# Design review: a minibinder for an Acetobacterium zinc-binding protein

The target was a zinc-binding protein from Acetobacterium, or possibly one domain of it.

Target sequence: MILDKIGIISCSGEECLGGTISRLAVRKMMEELKPGMVSTLCLPLFIAGDGGEREFAEKYPTIAVDGCSKCCAKRAIEKYSNKVAGSVDVAEIIGAEIALEKPLSTRNLTTEHMEYVKKTADKTCEIFDEILAKSV

Starting minibinder, 70 residues: SKYDYIYDLVLEQAIELYGDNEETRNKVEDFFDEYEDLSDGAEQISHILYEYEEYGDEFLIKLVKAILNN

Structure prediction before any mutation:
């Protein structure tokens, strides 16, 4: 089967900078880097047992983009659906201490924070491309 | 607290759709227990609030239907 969709799920936990970065990186993947090729999944709906979210992750390769080393999105996918096809940990990209900072605003980010989003999205894009190159 | 607010928001919607009964309350409690297990407490619970702020009752109804029908 020719692969035409890849799932991406973010932790999106807004209690720390890494969570905000994970959300924005996945949005950048969907809107800018890979338009039409990304299906974003919703972690709360996935945990609740939404059939559409869980069935997608069983059938299609899915990348987890987590805001910290707890890897909540990865653990949820692997508990209920399938092994993730890729895993991105924002804390590994920007540093654990920085990822755990509580930003003053989740919507009013600095230029430095937006560079973290770019780095995370670029890493996710690399994994995305590797998955496509391996598809059957 | 934010956790309590989110819990009550979801529970009130679940009761509205499925009635105030033991099954409804237990399924809501089970969902939050599972969420806390996977997200290590309240840190990821804010994702629910963000989706609710973005999509309103439409998201909340969809979430509750998933909880009650899993």
């Amino acid at each position: 089967m020719i692969l035409d969709k890849i799932g991406i799920i973010s932790c999106s936990g807004e209690e720390c900078l890494g969570g905000t970065i994970s959300r924005l990186a996945v949005r950048k993947m969907m809107e800018e880097l890979k338009p039409g090729m990304v299906s974003t999944l919703c972690l709360p709906l996935f945990i609740a047992g939404d059939g559409g979210e869980r069935e997608f992750a069983e059938k299609y390769p899915t990348i987890a983009v987590d805001g910290c080393s707890k890897c909540c999105a990865k653990r949820a996918i692997e508990k209920y659906s399938n092994k993730v096809a890729g895993s991105v940990d924002v804390a590994e990209i920007i540093g654990a201490e920085i990822a755990l900072e509580k930003p003053l605003s989740t919507r009013n980010l600095t230029t430095e924070h937006m560079e973290y989003v770019k780095k995370t999205a670029d890493k996710t894009c690399e994994i995305f491309d590797e998955i496509l190159a391996k598809s059957v | 607290s934010k956790y309590d607010y989110i819990y009550d928001l979801v529970l009130e919607q679940a009761i509205e759709l499925y009635g105030d009964n033991e099954e409804t309350r237990n399924k809501v409690e089970d969902f939050f227990d599972e969420y806390e297990d996977l997200s290590d407490g309240a840190e990821q619970i804010s994702h629910i609030l963000y989706e609710y702020e973005e999509y309103g009752d439409e998201f909340l109804i969809k979430l509750v239907k998933a909880i009650l029908n899993n």

The target's site centred on a hydrophobic stretch including P44, L45 and I47. Around it lay a loop from C11 to the acidic E14 and E15, a basic patch of K70, R75 and K79, and the acidic D50. The binder covered it mainly with helices 2, 3 and 4 and the loop preceding helix 3.

All structures and binding outcomes here were computed rather than measured. Each candidate was made from the best design so far, called the template, and compared with it. Mutations always refer to the binder.

## 1. S39M+Q44H+I48V+E51F

Placed in the starting template, S39M+Q44H+I48V+E51F shifted predicted binding unfavorably. Binder M39 reached target L43 and C72, and F51 added contact with target S12 and P44. However, binder H44 lost the glutamine's hydrogen bond to the target's G13 backbone, and D40 stopped packing against target K70. The added hydrophobic contact apparently did not compensate for the other changes.

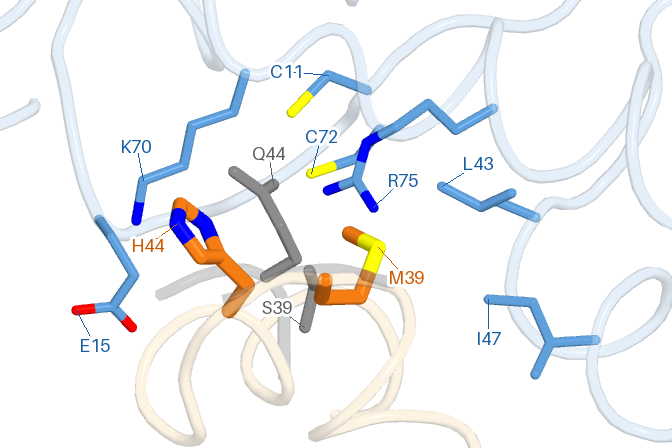
Q44H and S39M near target E15, L43, K70 and C72, with old side chains gray, new ones orange and target residues blue. Here and below, any dashes link polar atoms that lie close in one sampled model; only those that persist from model to model count as bonds in the text.

## 2. K2H+L38E+E43R+K62H

K2H+L38E+E43R+K62H greatly weakened predicted binding, and no reliable pose emerged. Binder K2 and E43 had formed salt bridges with target E15 and K70, respectively, while L38 had covered target I47. An arginine facing a lysine and a carboxylate on hydrophobic surface were both plausible liabilities.

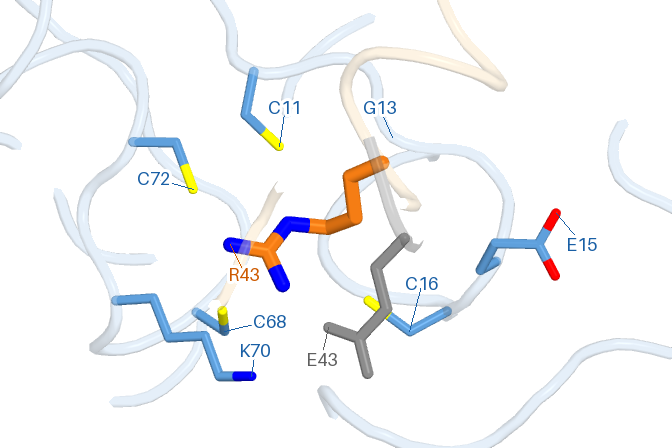
E43R laid onto the template's pose, near target E15, C68 and K70.

## 3. Y35N+H47T

The binder with Y35N+H47T was predicted to underperform the template. On helix 2, Y35 had covered target P44 and I47, whereas asparagine only grazed the latter. On helix 3, T47 kept target P44 but lost the histidine's contacts with target C11 and S12. Both shorter side chains probably filled the site less well.

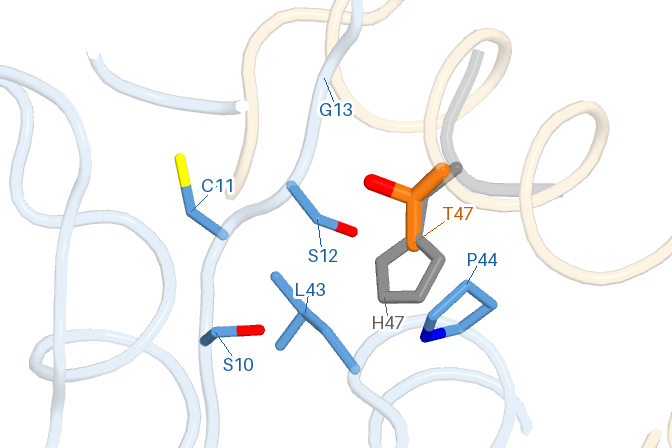
H47T beside target C11, S12 and P44.

## 4. L38K+K62E

L38K+K62E was likely a large setback, and the complex could not be modelled with confidence. Judging from the template, binder K38 would have approached the target's basic R75 and K79, and E62 its acidic D50. Either mutation could have introduced repulsion.

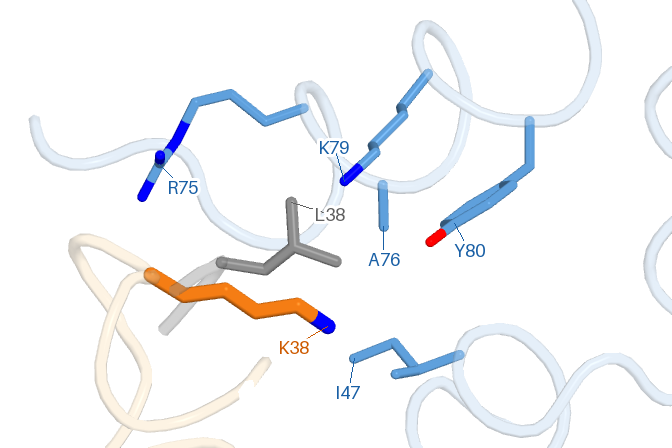
L38K laid onto the template's pose, near target I47, R75 and K79.

## 5. L38G+E51K+K62R+A66G

The L38G+E51K+K62R+A66G variant was expected to bind less tightly than the template, and its placement was uncertain. The glycines removed side chains that had rested against target I47, R75, A76 and D50. Glycine's flexibility may also have loosened binder helices 2 and 4.

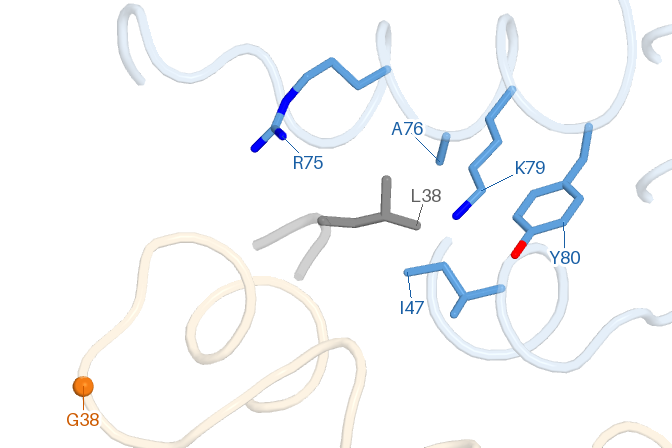
L38G laid onto the template's pose, near target I47, R75 and A76.

## 6. E34W+D40Y+E53Y+K62M

With E34W+D40Y+E53Y+K62M, predicted recognition of the target deteriorated sharply. Binder E34 and D40 had paired with target K79 and K70, and neutral aromatics could not preserve those salt bridges. Without a dependable pose, their share of the loss remained unclear.

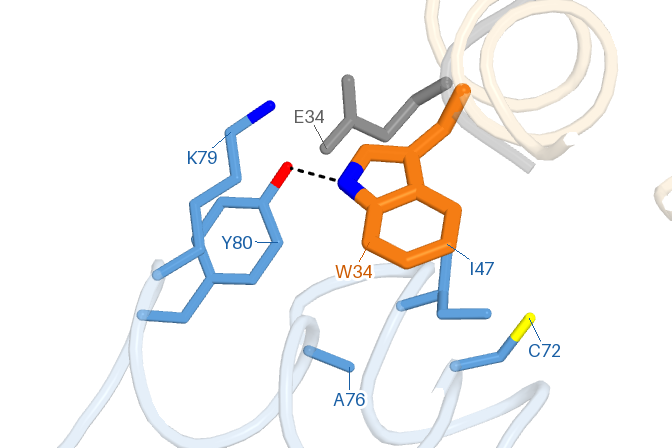
E34W beside target I47, K79 and Y80.

## 7. Y35M+H47E

Y35M+H47E left predicted binding about where it was, so the template stayed. Binder M35 kept target I47 but released P44. Binder E47 replaced the histidine's hydrogen bond to the target's C11 backbone with one to target S12. Nearby, new packing may have offset several lost polar contacts.

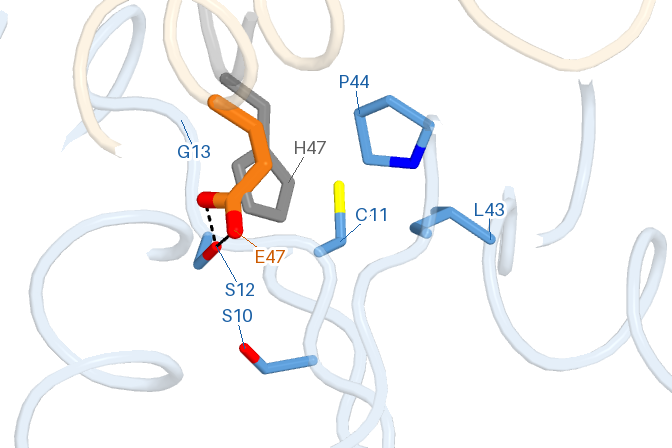
H47E beside target C11, S12 and P44.

## 8. L63I+A66F

L63I+A66F on helix 4 severely weakened modelled binding and left the pose unresolved. Binder L63 had lain against target P44 and L45, and A66 against target D50. Phenylalanine may have been too bulky for the alanine's space, and beta-branched isoleucine may have fitted less well than leucine.

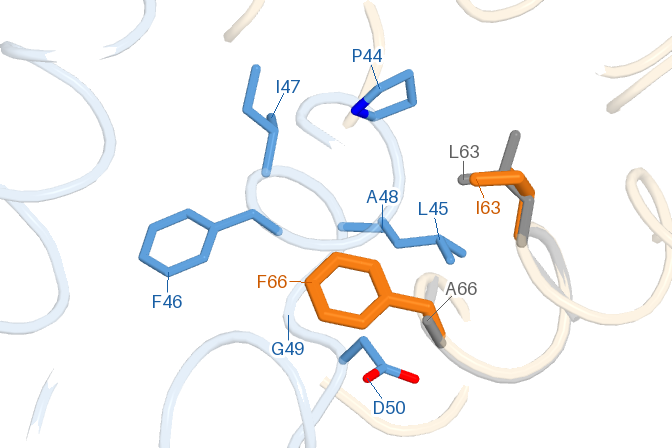
A66F and L63I laid onto the template's pose, near target P44, L45 and D50.

## 9. S46K+H47Y

The binder with S46K+H47Y fell behind the template in the predictions. Its K46 gained a salt bridge to target E15, but its K2 lost one to the same residue, suggesting an exchange with little net benefit. Binder Y47 kept target S12 and P44 without the hydrogen bond to C11, and binder Y50 stopped packing against target R23.

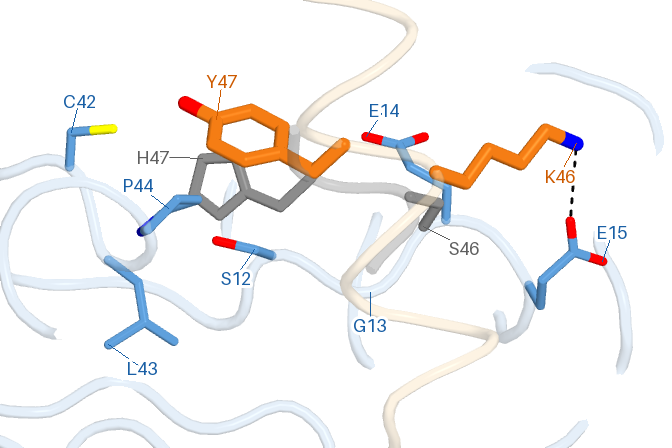
H47Y and S46K beside target S12, E14, E15 and P44.

## 10. S46N+A66D

S46N+A66D was predicted to be a major setback, with no trustworthy pose. Binder S46 had hydrogen-bonded to the target's E14 backbone, a fit that asparagine might not reproduce. Binder D66 probably brought a negative charge against target D50.

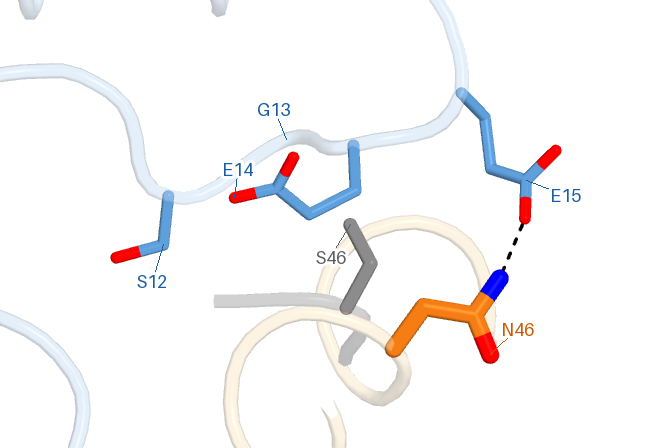
S46N beside target S12, G13, E14 and E15.

## 11. L38W+I45P+H47E+K62R

The L38W+I45P+H47E+K62R variant was expected to bind more tightly and became the template. Binder W38 kept the leucine's contacts and extended to target K79 and Y80, its broad ring plausibly suiting their nonpolar surfaces. Binder R62 retained target L45 and added salt bridges to target D50 and E53. Binder P45 only brushed target P44, while E47 lay against target S12 and P44. Salt bridges to target K70 and K79 from binder E43 and E34 were lost. W38 and R62 offered the clearest explanations, but neither was tested alone.

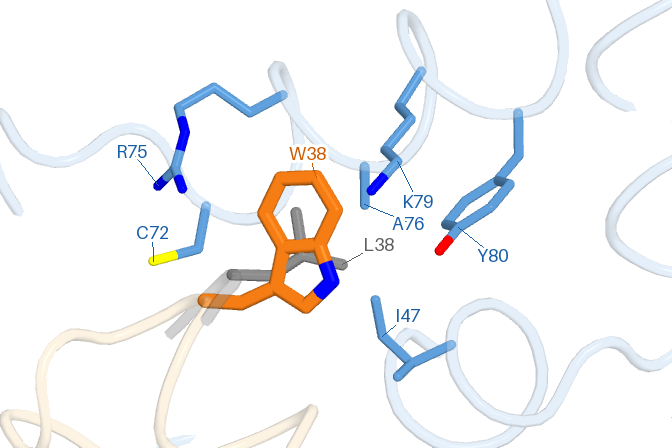
L38W beside target I47, R75, A76, K79 and Y80.

## 12. E53S+L63A

With E53S+L63A, modelled recognition fell far below that of the new template, and no convincing complex formed. Serine removed the charge that had paired with target R107, and alanine removed most of the side chain covering target L45. Either loss could have mattered.

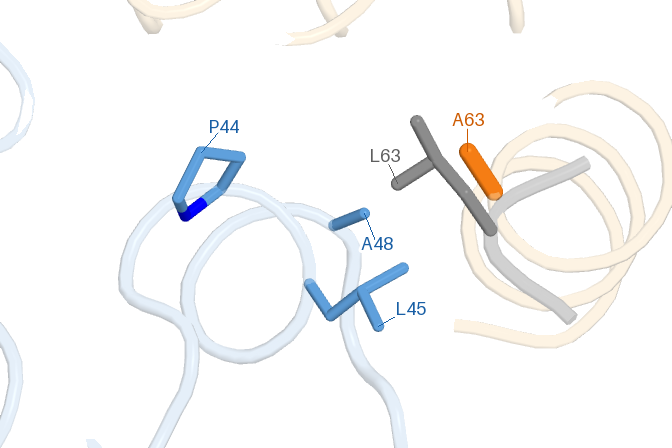
L63A beside target P44, L45 and A48.

## 13. E43D+E54W

Placed in the template, E43D+E54W shifted predicted binding unfavorably. The shorter binder D43 touched target E15 in place of G13. Binder W54 rested against target R27 but gave up the salt bridge to it. Binder F31 and Y35 also lost contact with target P44 and L43, so the cost may have been partly indirect.

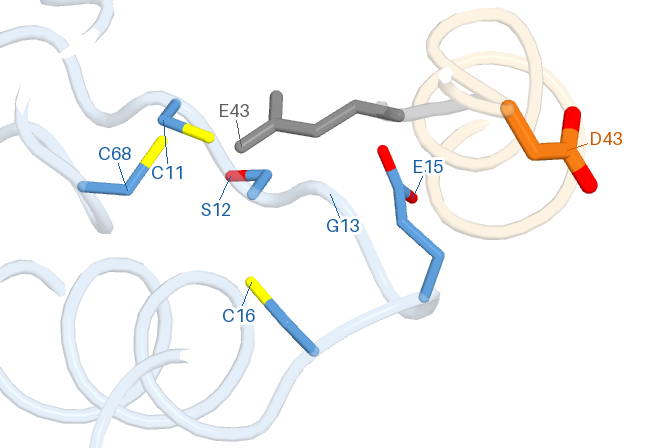
E43D beside target G13, E15 and C16.

## 14. E34Q+E51D+E54P+R62Y

E34Q+E51D+E54P+R62Y greatly weakened computed binding, leaving no credible pose. Binder Y62 could not keep the arginine's salt bridges to target D50 and E53. Proline removed the pairing with target R27 and may have distorted binder helix 3.

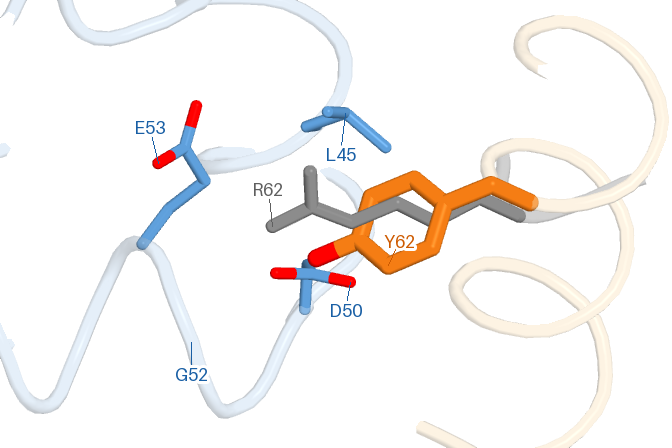
R62Y laid onto the template's pose, near target L45, D50 and E53.

## 15. Y35L+S39F

The binder with Y35L+S39F was predicted to outbind the template and replaced it. Its S39 had scarcely reached the target, whereas F39 packed against target S12, L43 and C72. Binder L35 kept target P44 and I47 while giving up L43. The smaller leucine may have made room for the new ring one helical turn away.

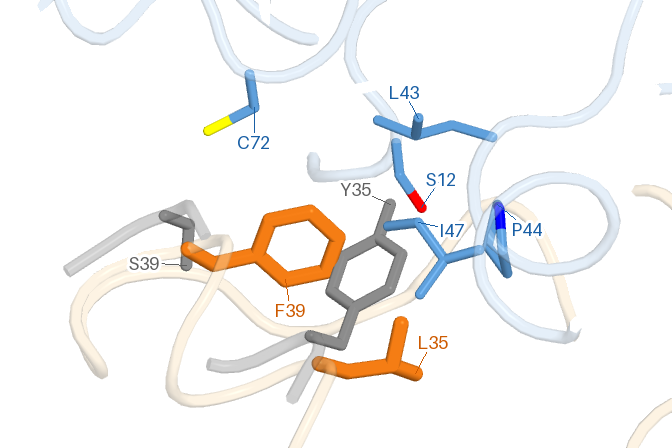
Y35L and S39F beside target S12, L43, P44, I47 and C72.

## 16. W38L+E47Q

W38L+E47Q was likely a setback. Binder L38 kept the backbone hydrogen bond to target R75 but no longer packed against R75 or K79. Binder Q47 preserved the glutamate's packing but lost its hydrogen bond to the target's L43 backbone. This suggested value in the large ring, the carboxylate or both.

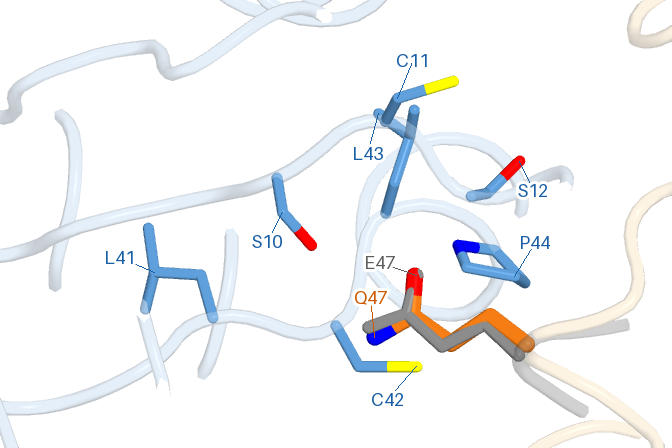
E47Q beside target S12, C42, L43 and P44.

## 17. E54Q+L63Y

The E54Q+L63Y variant was expected to bind less tightly than the template. Binder Q54 lost the salt bridge to target R27, while Y63 spread from target L45 onto P44 and A48. Binder F31 and E34 lost contact with target P44 and I47, so the larger ring may have disturbed existing packing.

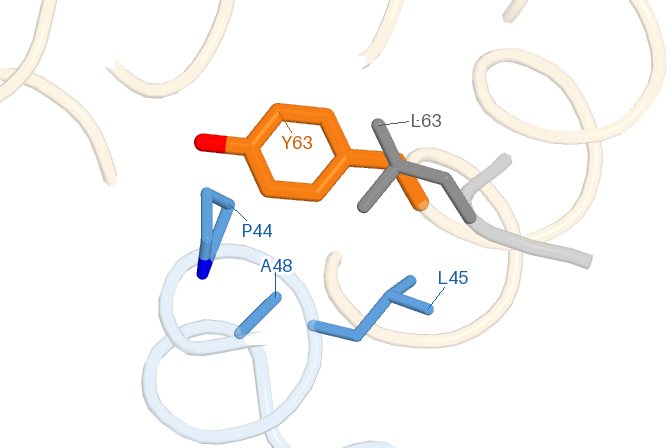
L63Y beside target P44, L45 and A48.

## 18. A42L+Q44I

With A42L+Q44I, predicted recognition improved, and both loop mutations were carried forward. Binder A42 had only grazed target E15, whereas L42 lay against target K70. Binder I44 kept the glutamine's contact with target E15, and E43 added packing against target E14. The hydrophobic side chains plausibly suited the aliphatic stems of these charged residues. The gain came even though binder E54 lost its salt bridge to target R27.

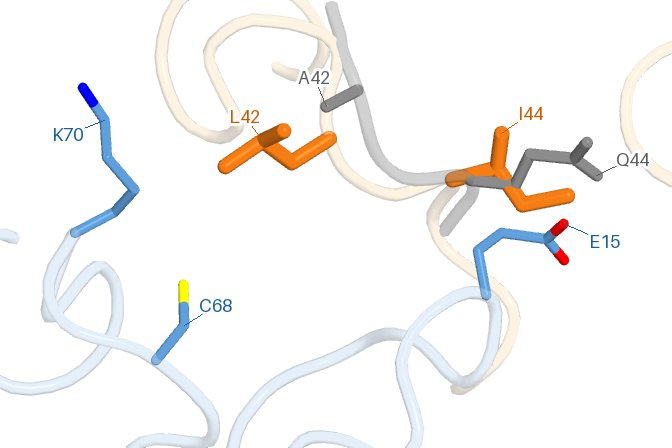
Q44I and A42L beside target E15, C68 and K70.

## 19. I44H+E47Y+E53S+L63A

I44H+E47Y+E53S+L63A made predicted binding far less favorable, and the pose shifted. Binder H44 moved from target E15 to K70, and Y47 lost the hydrogen bonds to target S12 and L43. Binder S53 released target R107, and A63 hardly reached target L45. E53S+L63A had already fared badly in candidate 12, so that pair may have accounted for much of the loss.

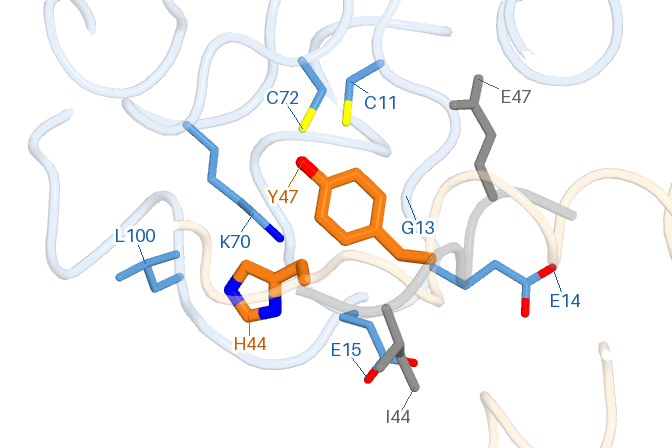
E47Y and I44H near target G13, E15 and K70, with the old binder laid onto the new pose.

## The best design

Candidate 18 was the best overall, with far better predicted binding than the start and a confidently modelled interface. It carried Y35L+L38W+S39F+A42L+Q44I+I45P+H47E+K62R, accumulated from candidates 11, 15 and 18.

Final sequence: SKYDYIYDLVLEQAIELYGDNEETRNKVEDFFDELEDWFDGLEIPSEILYEYEEYGDEFLIRLVKAILNN

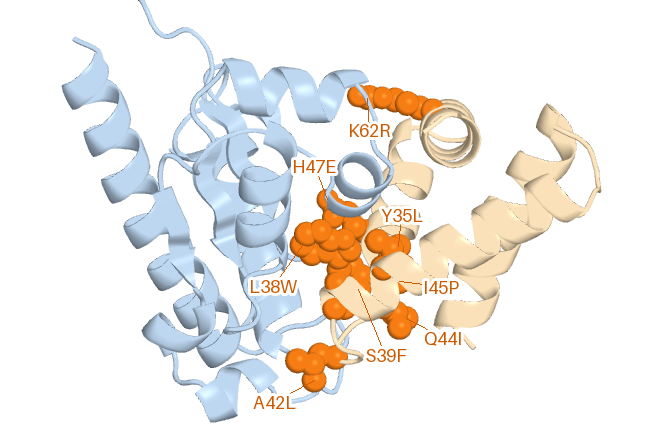
The final complex, with the target pale blue, the binder pale orange and side chains that differ from the start as orange spheres.

## What this target wants from a binder

The predictions favored a hydrophobic face on binder helix 2: F31 and L35 over target P44 and I47, a large aromatic at 38 against target I47, R75 and K79, and phenylalanine at 39 against target S12 and C72. In the following loop, they favored aliphatic residues at 42 and 44 against target K70 and E15.

Specific polar contacts surrounded that packing. Binder glutamates 43 and 47 hydrogen-bonded to target backbone, at E14 to C16 and at L43, respectively. Binder R62 paired with target D50 and E53, binder K2 with target E14 and E15, binder D40 with target K70, and binder E53 with target R107. The bridge to target R27 appeared dispensable.

The predictions disfavored candidates with a charge or glycine at binder position 38, and every candidate that replaced binder S46, L63 or A66. Extra bulk appeared useful at 38, 39 and 42, but not at 63 or 66. Because mutations always came in groups, these preferences remained inferences about individual positions.